Antibody substitutions at the surface of YlxR

The antibody Fv described here covered a patch of YlxR, an uncharacterized protein from Bacillus subtilis, made up of strands, loops and part of a helix. The patch offered arginines, a lysine, glutamates and glutamines, interspersed with glycines and aromatic rings. All structures were computational predictions, and all outcomes were computed at their interfaces rather than measured.

Target sequence: MNKHKKIPLRKCVVTGEMKPKKELIRVVRSKEGEISVDPTGKKNGRGAYLTLDKECILAAKKKNTLQNQFQSQIDDQIFDELLELAEKVKK

Starting antibody: VH: EVQLVQSGAEVKKPGASVKVSCKASGYTFTRFYMHWVRQAPGQGLEWIGGINPYGGDTIYRRKFQGRVTMTADTSTSTVYMELSSLRSEDTAVYYCARNLFGYFDYWGQGTLVTVSS VL: DVQVTQSPSSLSASVGDRVTITCRSSQSVEGIDGYYALSWYLHKPGKAPQLLIYEASSRESGVPDRFSGSGSGTDFTLTISSLQPEDFATYYCMQGDPNSLTFGQGTKVEIK

Computed backbone of the complex, before any changes:
């Protein structure tokens, strides 16, 4: 058996590009309707993935990409948290 | 417990308007789009449109564009659907339904709207 | 516009029969997180529709094990493994594109 690790890919909901999961951040909606940022990928619910980069996050906010994807309100706090995480990766 | 409770039956004449309400309870109202579906006698289920109860953004099926208006009142957790210029073929049972991940997990009990001269 | 076609339009069956209903969408019905936005509903006269299957194959809470969903892409199936008296109803599939939800025309399951 090859020891090569398979790198999981996910689609960025802003760009439509398939990217390695490591380059993306998951936002999850629970069955109870709660929206949260999911850095570990382990939260229950259904997720959308965004490229973890300031321009992508701001574009998602401006275009209501997550609101449309989830059919739900997305609090500004979600975008603030995403931007903070993108800044950490930059450094 | 999630509940969707609709207003009572309506009888209208052609050309009139009807406004049906759907009061939600048991969940955070603004976190779920609400949709409206109808069934005319002898027909299947027909999607009418949906509303984001936060901010009031709507999506209407093309067939109903210009005749339907959906609104939401967050203070009462109530969604309204108004259908204008009624015709006999608008006679139907109208349902509200909560959208989760592209499916309707909870439904109102239905409101019969009868359009007759 | 997405078209959704169910087959058959009606069928007659006896208690204990295996029933299979198909649903075909004119476009792929991919939804959130790679799940199919395809659901199945049971509808009886005078009652609200009842969700049976969501995301093509997941059974809603409280729905009996005899109901199952399968399929992918554009082709989906609802199966009732052993029909019970309470299962005589009309069944609908729905594609759940958030901008244009569409029901199939329905399948009436009648007692033979």
């Amino acid at each position: 058996m090859n020891k090569h690790k398979k790198i999981p890919l996910r689609k960025c909901v802003v760009t439509g590009e398939m990217k390695p999961k490591k380059e993306l951040i998951r936002v999850v909606r629970s069955k109870e309707g709660e929206i949260s940022v999911d850095p570990t990928g382990k939260k229950n619910g259904r997720g959308a993935y965004l490229t973890l980069d300031k321009e992508c996050i701001l574009a998602a906010k401006k275009k209501n990409t997550l609101q449309n994807q989830f059919q739900s309100q997305i609090d500004d706090q979600i975008f603030d948290e995403l931007l903070e995480l993108a800044e950490k990766v930059k450094k | 417990e999630v509940q969707l409770v609709q207003s009572g039956a309506e009888v209208k004449k052609p050309g009139a308007s009807v406004k049906v309400s759907c009061k939600a309870s048991g969940y955070t109202f603004t976190r779920f789009y609400m949709h409206w579906v109808r069934q005319a006698p002898g027909q299947g289920l027909e999607w009418i449109g949906g509303i984001n109860p936060y901010g009031g953004d709507t999506i209407y099926r093309r067939k109903f564009q210009g005749r339907v208006t959906m609104t939401a009142d967050t203070s009462t957790s109530t969604v309204y659907m108004e259908l204008s210029s009624l015709r006999s073929e608008d006679t139907a049972v109208y349902y509200c339904a909560r959208n989760l991940f592209g499916y309707f997990d909870y439904w109102g009990q239905g409101t019969l709207v009868t359009v007759s001269s | 516009d997405v078209q959704v076609t169910q087959s058959p339009s009606s069928l007659s069956a006896s208690v204990g029969d295996r029933v299979t209903i198909t649903c075909r969408s004119s476009q792929s019905v991919e939804g959130i997180d790679g799940y199919y936005a395809l659901s199945w509903y049971l509808h009886k006269p005078g009652k609200a529709p009842q969700l049976l299957i969501y995301e093509a194959s997941s059974r809603e809470s409280g729905v009996p094990d005899r109901f199952s969903g399968s399929g992918s892409g554009t082709d989906f199936t609802l199966t009732i493994s052993s029909l019970q008296p309470e299962d005589f109803a009309t069944y609908y599939c729905m594609q759940g594109d958030p901008n244009s939800l569409t029901f199939g025309q329905g399948t009436k399951v009648e007692i033979k």

Residues are numbered sequentially along each chain, without an antibody numbering scheme.

Trial 1 made heavy-chain Leu100Gln in CDR-H3. The leucine had rested against target Lys31, with its backbone hydrogen-bonded to target Arg29. Computed binding went up, and this variant became the working design. The glutamine still lay against Lys31, while hydrogen-bonding to that residue's backbone and to Arg29. An amide can both donate and accept hydrogen bonds, which probably suited this polar spot better than a hydrocarbon.

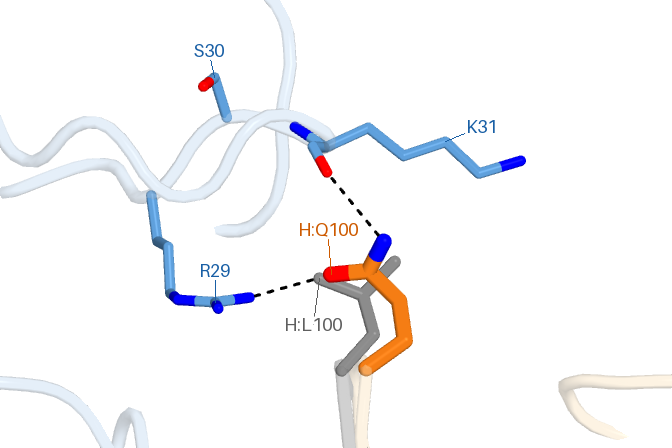
Heavy-chain Leu100Gln is shown with the old side chain gray, the new one orange, and target Arg29, Ser30 and Lys31 blue. Dashes in these pictures mark polar contacts in a single prediction; only those that persist from model to model count as bonds in the text.

Trial 2 combined heavy-chain Arg31Gly, Tyr33Phe and Gln100Asp. In CDR-H1, Arg31 had hydrogen-bonded to target Arg29, Glu32 and Ser72, and Tyr33 had touched target Gln71; Gln100 had made the bonds just described. Computed binding went down sharply, and the working design stood. No reliable bound arrangement emerged, so the loss could not be traced to any one substitution.

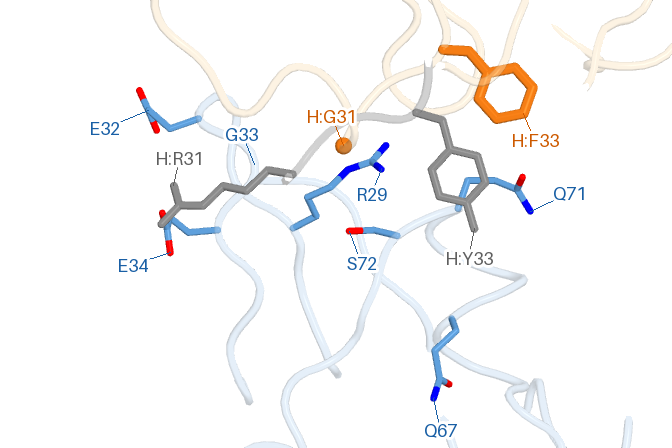
Heavy-chain Arg31Gly and Tyr33Phe appear with target Arg29, Glu32, Gly33, Glu34, Gln67, Gln71 and Ser72.

Trial 3 made heavy-chain Arg31Lys alone, where the arginine had also lain along target Gly33 and Glu34. Computed binding held about level, and the substitution was not kept. Lysine formed a salt bridge with Glu34 but gave up the bond to the target's Glu32 backbone, plausibly an even trade.

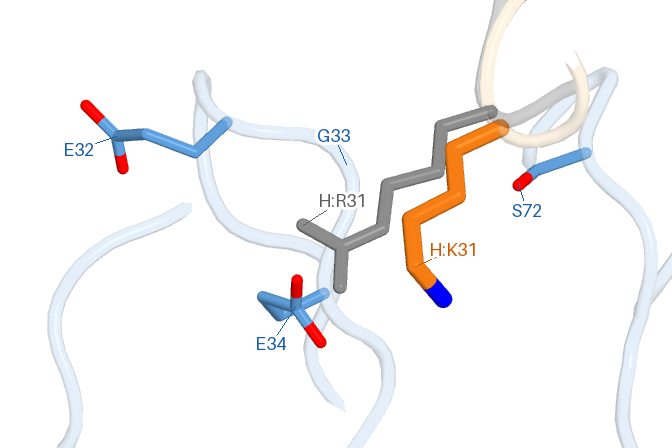
Heavy-chain Arg31Lys is drawn beside target Glu32, Gly33, Glu34 and Ser72.

Trial 4 brought together heavy-chain Phe32Thr and Tyr54Asn with light-chain Tyr35Arg. Phe32 had contacted target Arg29, Glu32 and Gly33, Tyr54 in CDR-H2 had met target Gln73, and Tyr35 in CDR-L1 had leaned on target Arg46. The variant was expected to be a far weaker binder and was dropped. It could not be placed on the target with confidence. Removing the rings or bringing positive charge toward Arg46 could have been responsible.

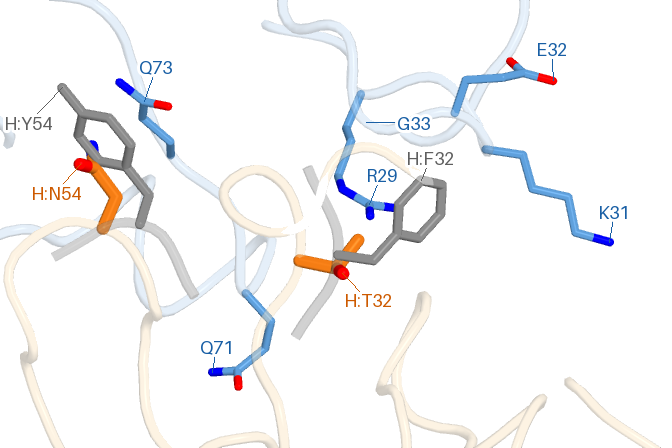
Heavy-chain Phe32Thr and Tyr54Asn appear with target Arg29, Lys31, Glu32, Gly33, Gln71 and Gln73.

Trial 5 made light-chain Asp33Glu in CDR-L1. The aspartate had formed a salt bridge with target Arg26, touched target Arg46 and hydrogen-bonded to the target's Gly47 backbone. Computed binding hardly moved, so aspartate stayed. The longer glutamate preserved the bridge and bond and reached target Tyr49, but neighboring light-chain Ile32 lost contact with target Arg46 and Phe70, perhaps canceling the gain.

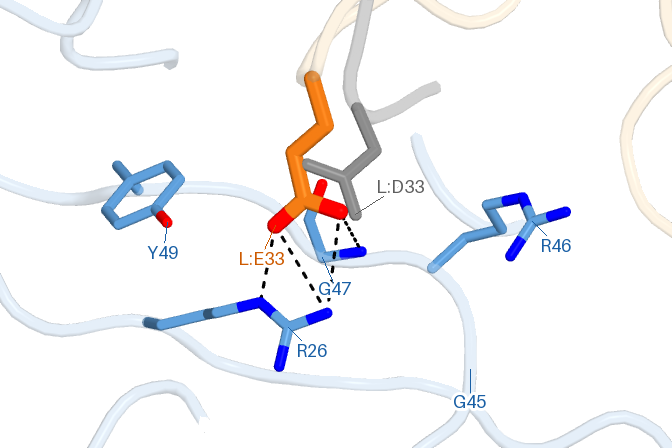
Light-chain Asp33Glu is shown among target Arg26, Gly45, Arg46, Gly47 and Tyr49.

Trial 6 joined heavy-chain Arg31Lys and Phe101Leu with light-chain Ile32Leu. Arg31 had lain along target Glu32 to Glu34, Phe101 in CDR-H3 against target Arg29, Lys31 and Arg46, and Ile32 against target Arg46 and Phe70. The result was expected to be a stronger binder, and all three entered the working design.

Both leucines touched target Phe70, the light-chain one also reached target Gln69, and the lysine paired with target Glu34. Elsewhere, heavy-chain Asn99 gained a hydrogen bond to target Gln71, and light-chain Glu60 a salt bridge to target Lys31. Since Arg31Lys alone had been neutral, a better fit around Phe70 was a plausible cause, although neither leucine was tested separately.

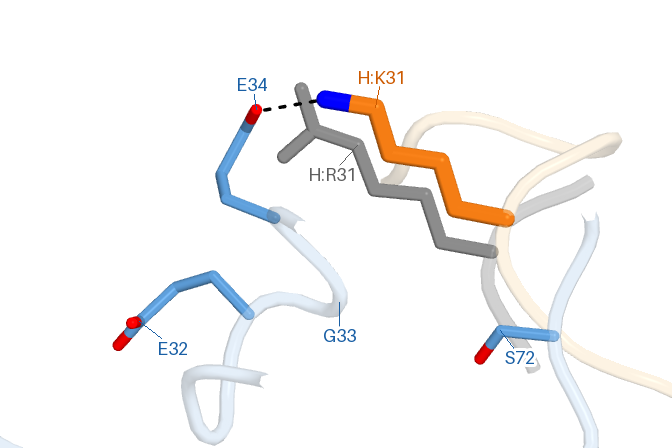
Heavy-chain Arg31Lys appears with target Glu32, Gly33, Glu34 and Ser72.

Trial 7 repeated light-chain Asp33Glu, the aspartate still having engaged target Arg26, Arg46 and Gly47. Computed binding went up slightly, and glutamate was carried forward. It retained the links to Arg26 and Gly47 and now hydrogen-bonded to target Tyr49 as well as touching it, while light-chain Leu32 held its contacts. The value of the extra length apparently depended on the surrounding residues.

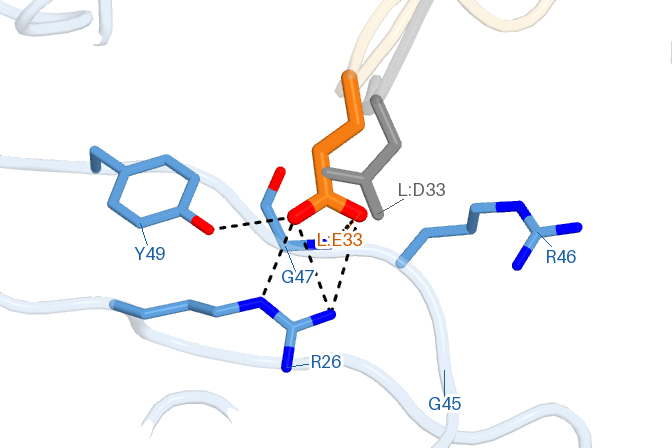
Target Arg26, Gly45, Arg46, Gly47 and Tyr49 are drawn with light-chain Asp33Glu.

Trial 8 combined heavy-chain Tyr33Phe and Asn99Val with light-chain Tyr35Val. Tyr33 had touched target Gln71 and Ser72, Asn99 in CDR-H3 had hydrogen-bonded to Gln71, and Tyr35 had met target Arg46. Computed binding went down, and the set was discarded. Val99 touched Gln71, but its side chain could not hydrogen-bond, and light-chain Leu32 lost target Arg46 and Gln69. These losses may have outweighed new contacts, including heavy-chain Phe33 against target Gln67.

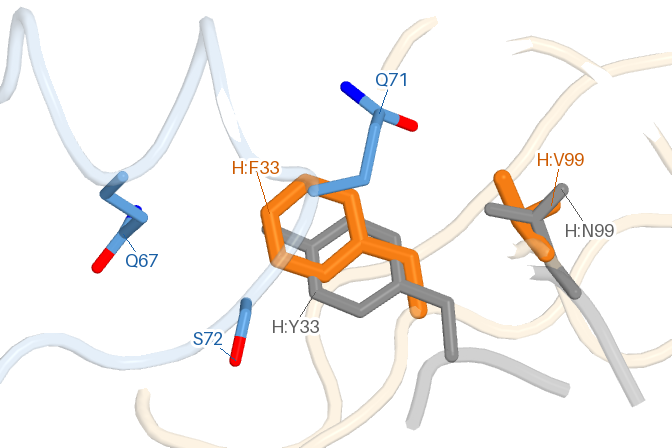
Heavy-chain Tyr33Phe and Asn99Val are shown with target Gln67, Gln71 and Ser72.

Trial 9 made heavy-chain Asn52Ser in CDR-H2, where asparagine had only grazed target Gln67 and Gln73. With computed binding essentially unchanged, the working design stood. Serine made no lasting contact, suggesting that this position contributed little, though some polar contacts shifted elsewhere.

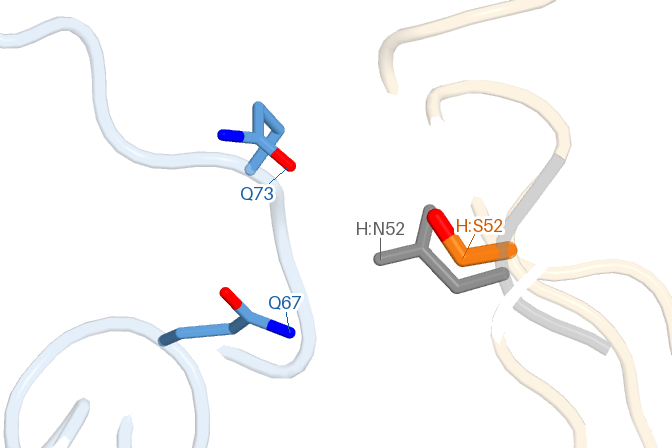
Heavy-chain Asn52Ser appears with target Gln67 and Gln73.

Trial 10 made heavy-chain Asp57Asn in the same loop, at the fringe of target Gln67. Computed binding stayed about the same, and aspartate was retained. Asparagine was just as marginal a contact, so the charge here seemed unimportant.

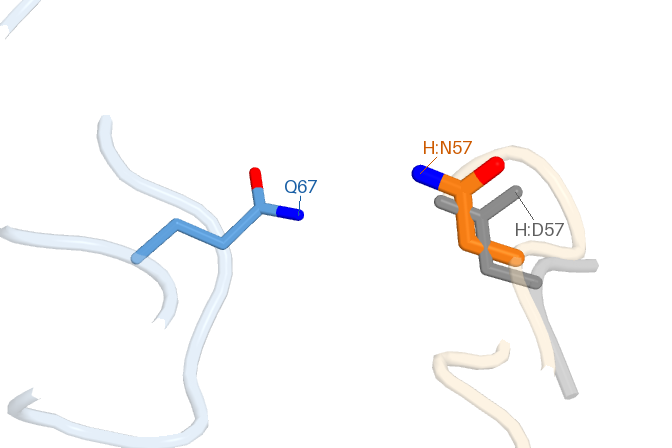
Heavy-chain Asp57Asn is drawn with target Gln67.

Trial 11 made heavy-chain Asn99Thr, replacing the hydrogen-bond partner of target Gln71. This variant was expected to be a weaker binder and was set aside. Threonine lost that bond and only brushed target Arg29. Together with the valine in trial 8, this suggested that short, branched side chains could not stand in for the asparagine's amide.

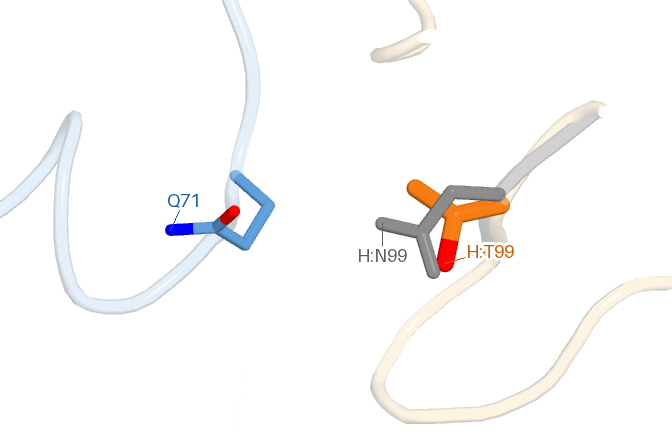
Heavy-chain Asn99Thr is shown with target Gln71.

Trial 12 made light-chain Pro98Asn in CDR-L3, where proline had sat against target Gln71. There was no clear change in computed binding, and proline stayed. Asparagine kept that contact and hydrogen-bonded to the target's Asn68 backbone, but losses elsewhere, including light-chain Leu32 against target Arg46, may have offset this.

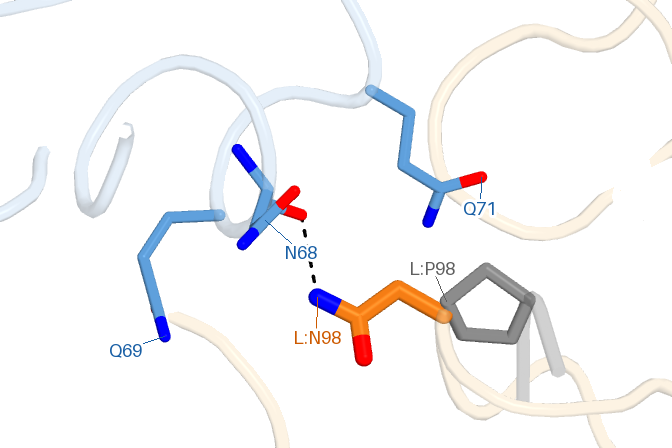
Light-chain Pro98Asn appears with target Asn68, Gln69 and Gln71.

Trial 13 combined heavy-chain Lys31Gly and Gln100Asp with light-chain Tyr35Lys. The original lysine had bonded to target Glu34 and Ser72, the glutamine to target Arg29 and Lys31, and the tyrosine had rested on target Arg46. Computed binding went down a long way, and none was kept.

Asp100 formed salt bridges with target Arg29, Lys31 and Arg46, yet glycine gave up the Glu34 bridge, light-chain Lys35 found no stable partner, and hydrogen bonds to target Tyr49 and Gln71 disappeared. Burying a charge also means stripping away its water, so the new bridges may have been worth less than they looked. The individual effects could not be separated.

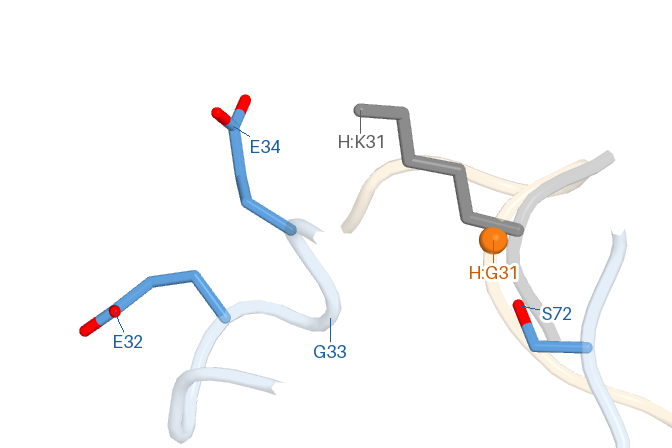
Heavy-chain Lys31Gly is drawn with target Glu32, Gly33, Glu34 and Ser72.

Trial 14 joined heavy-chain Phe32Tyr with light-chain Tyr35Lys and Asp97Ser. Phe32 had touched target Glu32 and Gly33, Tyr35 had met target Arg46, and Asp97 in CDR-L3 had no consistent contact. Computed binding probably went down, and the working design was retained. Tyr32 hydrogen-bonded to the target backbone at Lys31 and Glu32, while Ser97 stayed unengaged. Lys35 put a positive charge close to Arg46, making repulsion a possible cause.

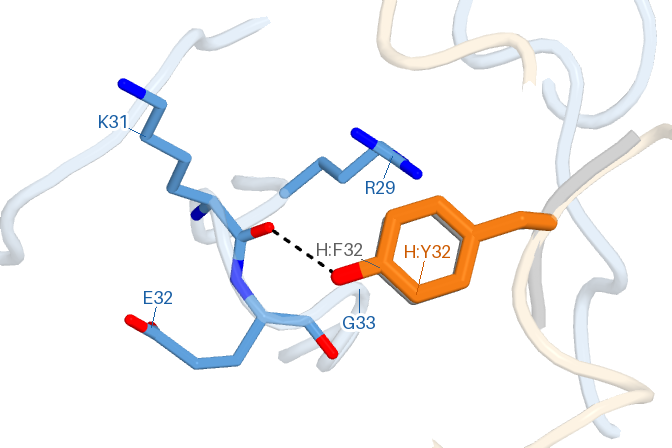
Heavy-chain Phe32Tyr appears with target Arg29, Lys31, Glu32 and Gly33.

Trial 15 made heavy-chain Gly102Ser in CDR-H3, where glycine had scarcely reached target Gln71. Computed binding remained level, so glycine was kept. Serine did not engage the target, and gains and losses elsewhere seemed to balance.

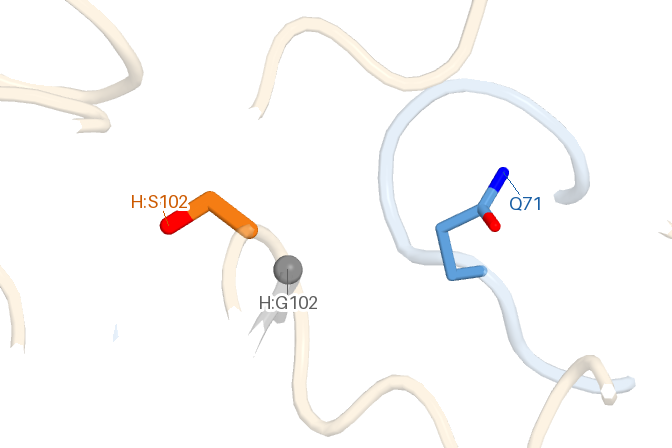
Heavy-chain Gly102Ser is shown with target Gln71.

Trial 16 made light-chain Glu60Asp in CDR-L2, shortening the salt-bridge partner of target Lys31. The variant was expected to bind about as well and was not adopted. Aspartate lost the bridge, which suggested that this pairing was worth little or was offset by new heavy-chain contacts with target Arg29 and Gln67.

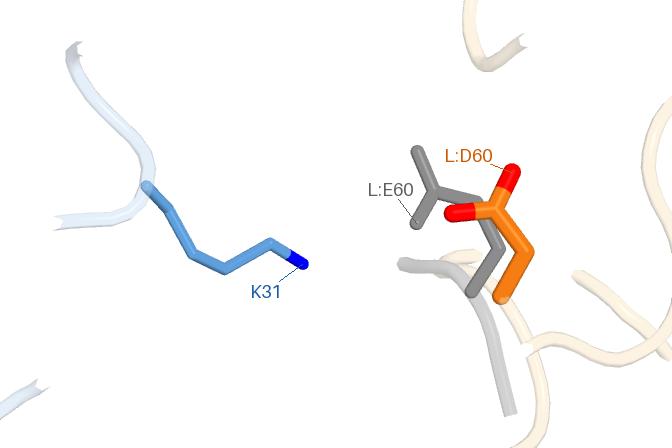
Light-chain Glu60Asp is drawn with target Lys31.

The best design overall was the working design from trial 7, carrying heavy-chain Arg31Lys, Leu100Gln and Phe101Leu with light-chain Ile32Leu and Asp33Glu. It was expected to be a far stronger binder than the starting antibody, although its modelled interface was only moderately certain.

Final antibody: VH: EVQLVQSGAEVKKPGASVKVSCKASGYTFTKFYMHWVRQAPGQGLEWIGGINPYGGDTIYRRKFQGRVTMTADTSTSTVYMELSSLRSEDTAVYYCARNQLGYFDYWGQGTLVTVSS VL: DVQVTQSPSSLSASVGDRVTITCRSSQSVEGLEGYYALSWYLHKPGKAPQLLIYEASSRESGVPDRFSGSGSGTDFTLTISSLQPEDFATYYCMQGDPNSLTFGQGTKVEIK

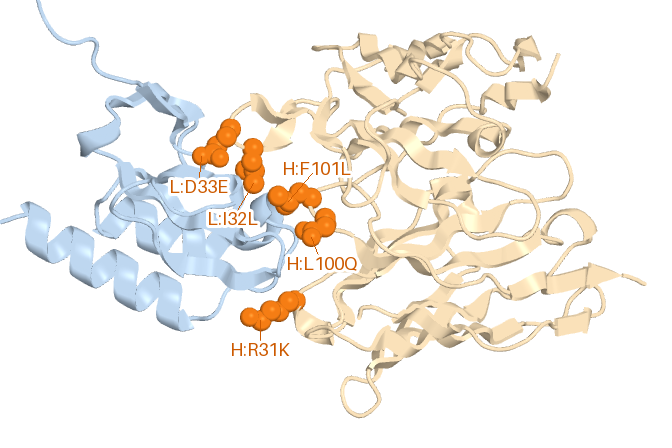
The whole final complex shows the target in pale blue, the antibody in pale orange, and side chains that differ from the start as orange spheres.

On this surface, the predictions favored amides in CDR-H3: heavy-chain Gln100 for target Arg29 and the Lys31 backbone, and heavy-chain Asn99 for target Gln71. Single substitutions supported both. An acid at light-chain position 33 paired with target Arg26, and glutamate was slightly preferred once it could also hydrogen-bond to target Tyr49. Leucines at heavy-chain 101 and light-chain 32, against target Arg46 and Phe70, were favored as a group with heavy-chain Lys31 facing target Glu34. Light-chain Tyr35 and Glu55 gave Arg46 a ring to rest on and an opposite charge.

The predictions disfavored short, branched residues at heavy-chain 99. They also went against replacing light-chain Tyr35, especially with a positive residue, removing the rings at heavy-chain 32 and 54, and pairing heavy-chain Gly31 with Asp100, though these were only tried in combinations. The substitutions at heavy-chain 52, 57 and 102 and light-chain 60 and 98 made little difference. Despite the target's many positive charges, the predictions favored well-placed hydrogen bonds and close packing over simply adding salt bridges.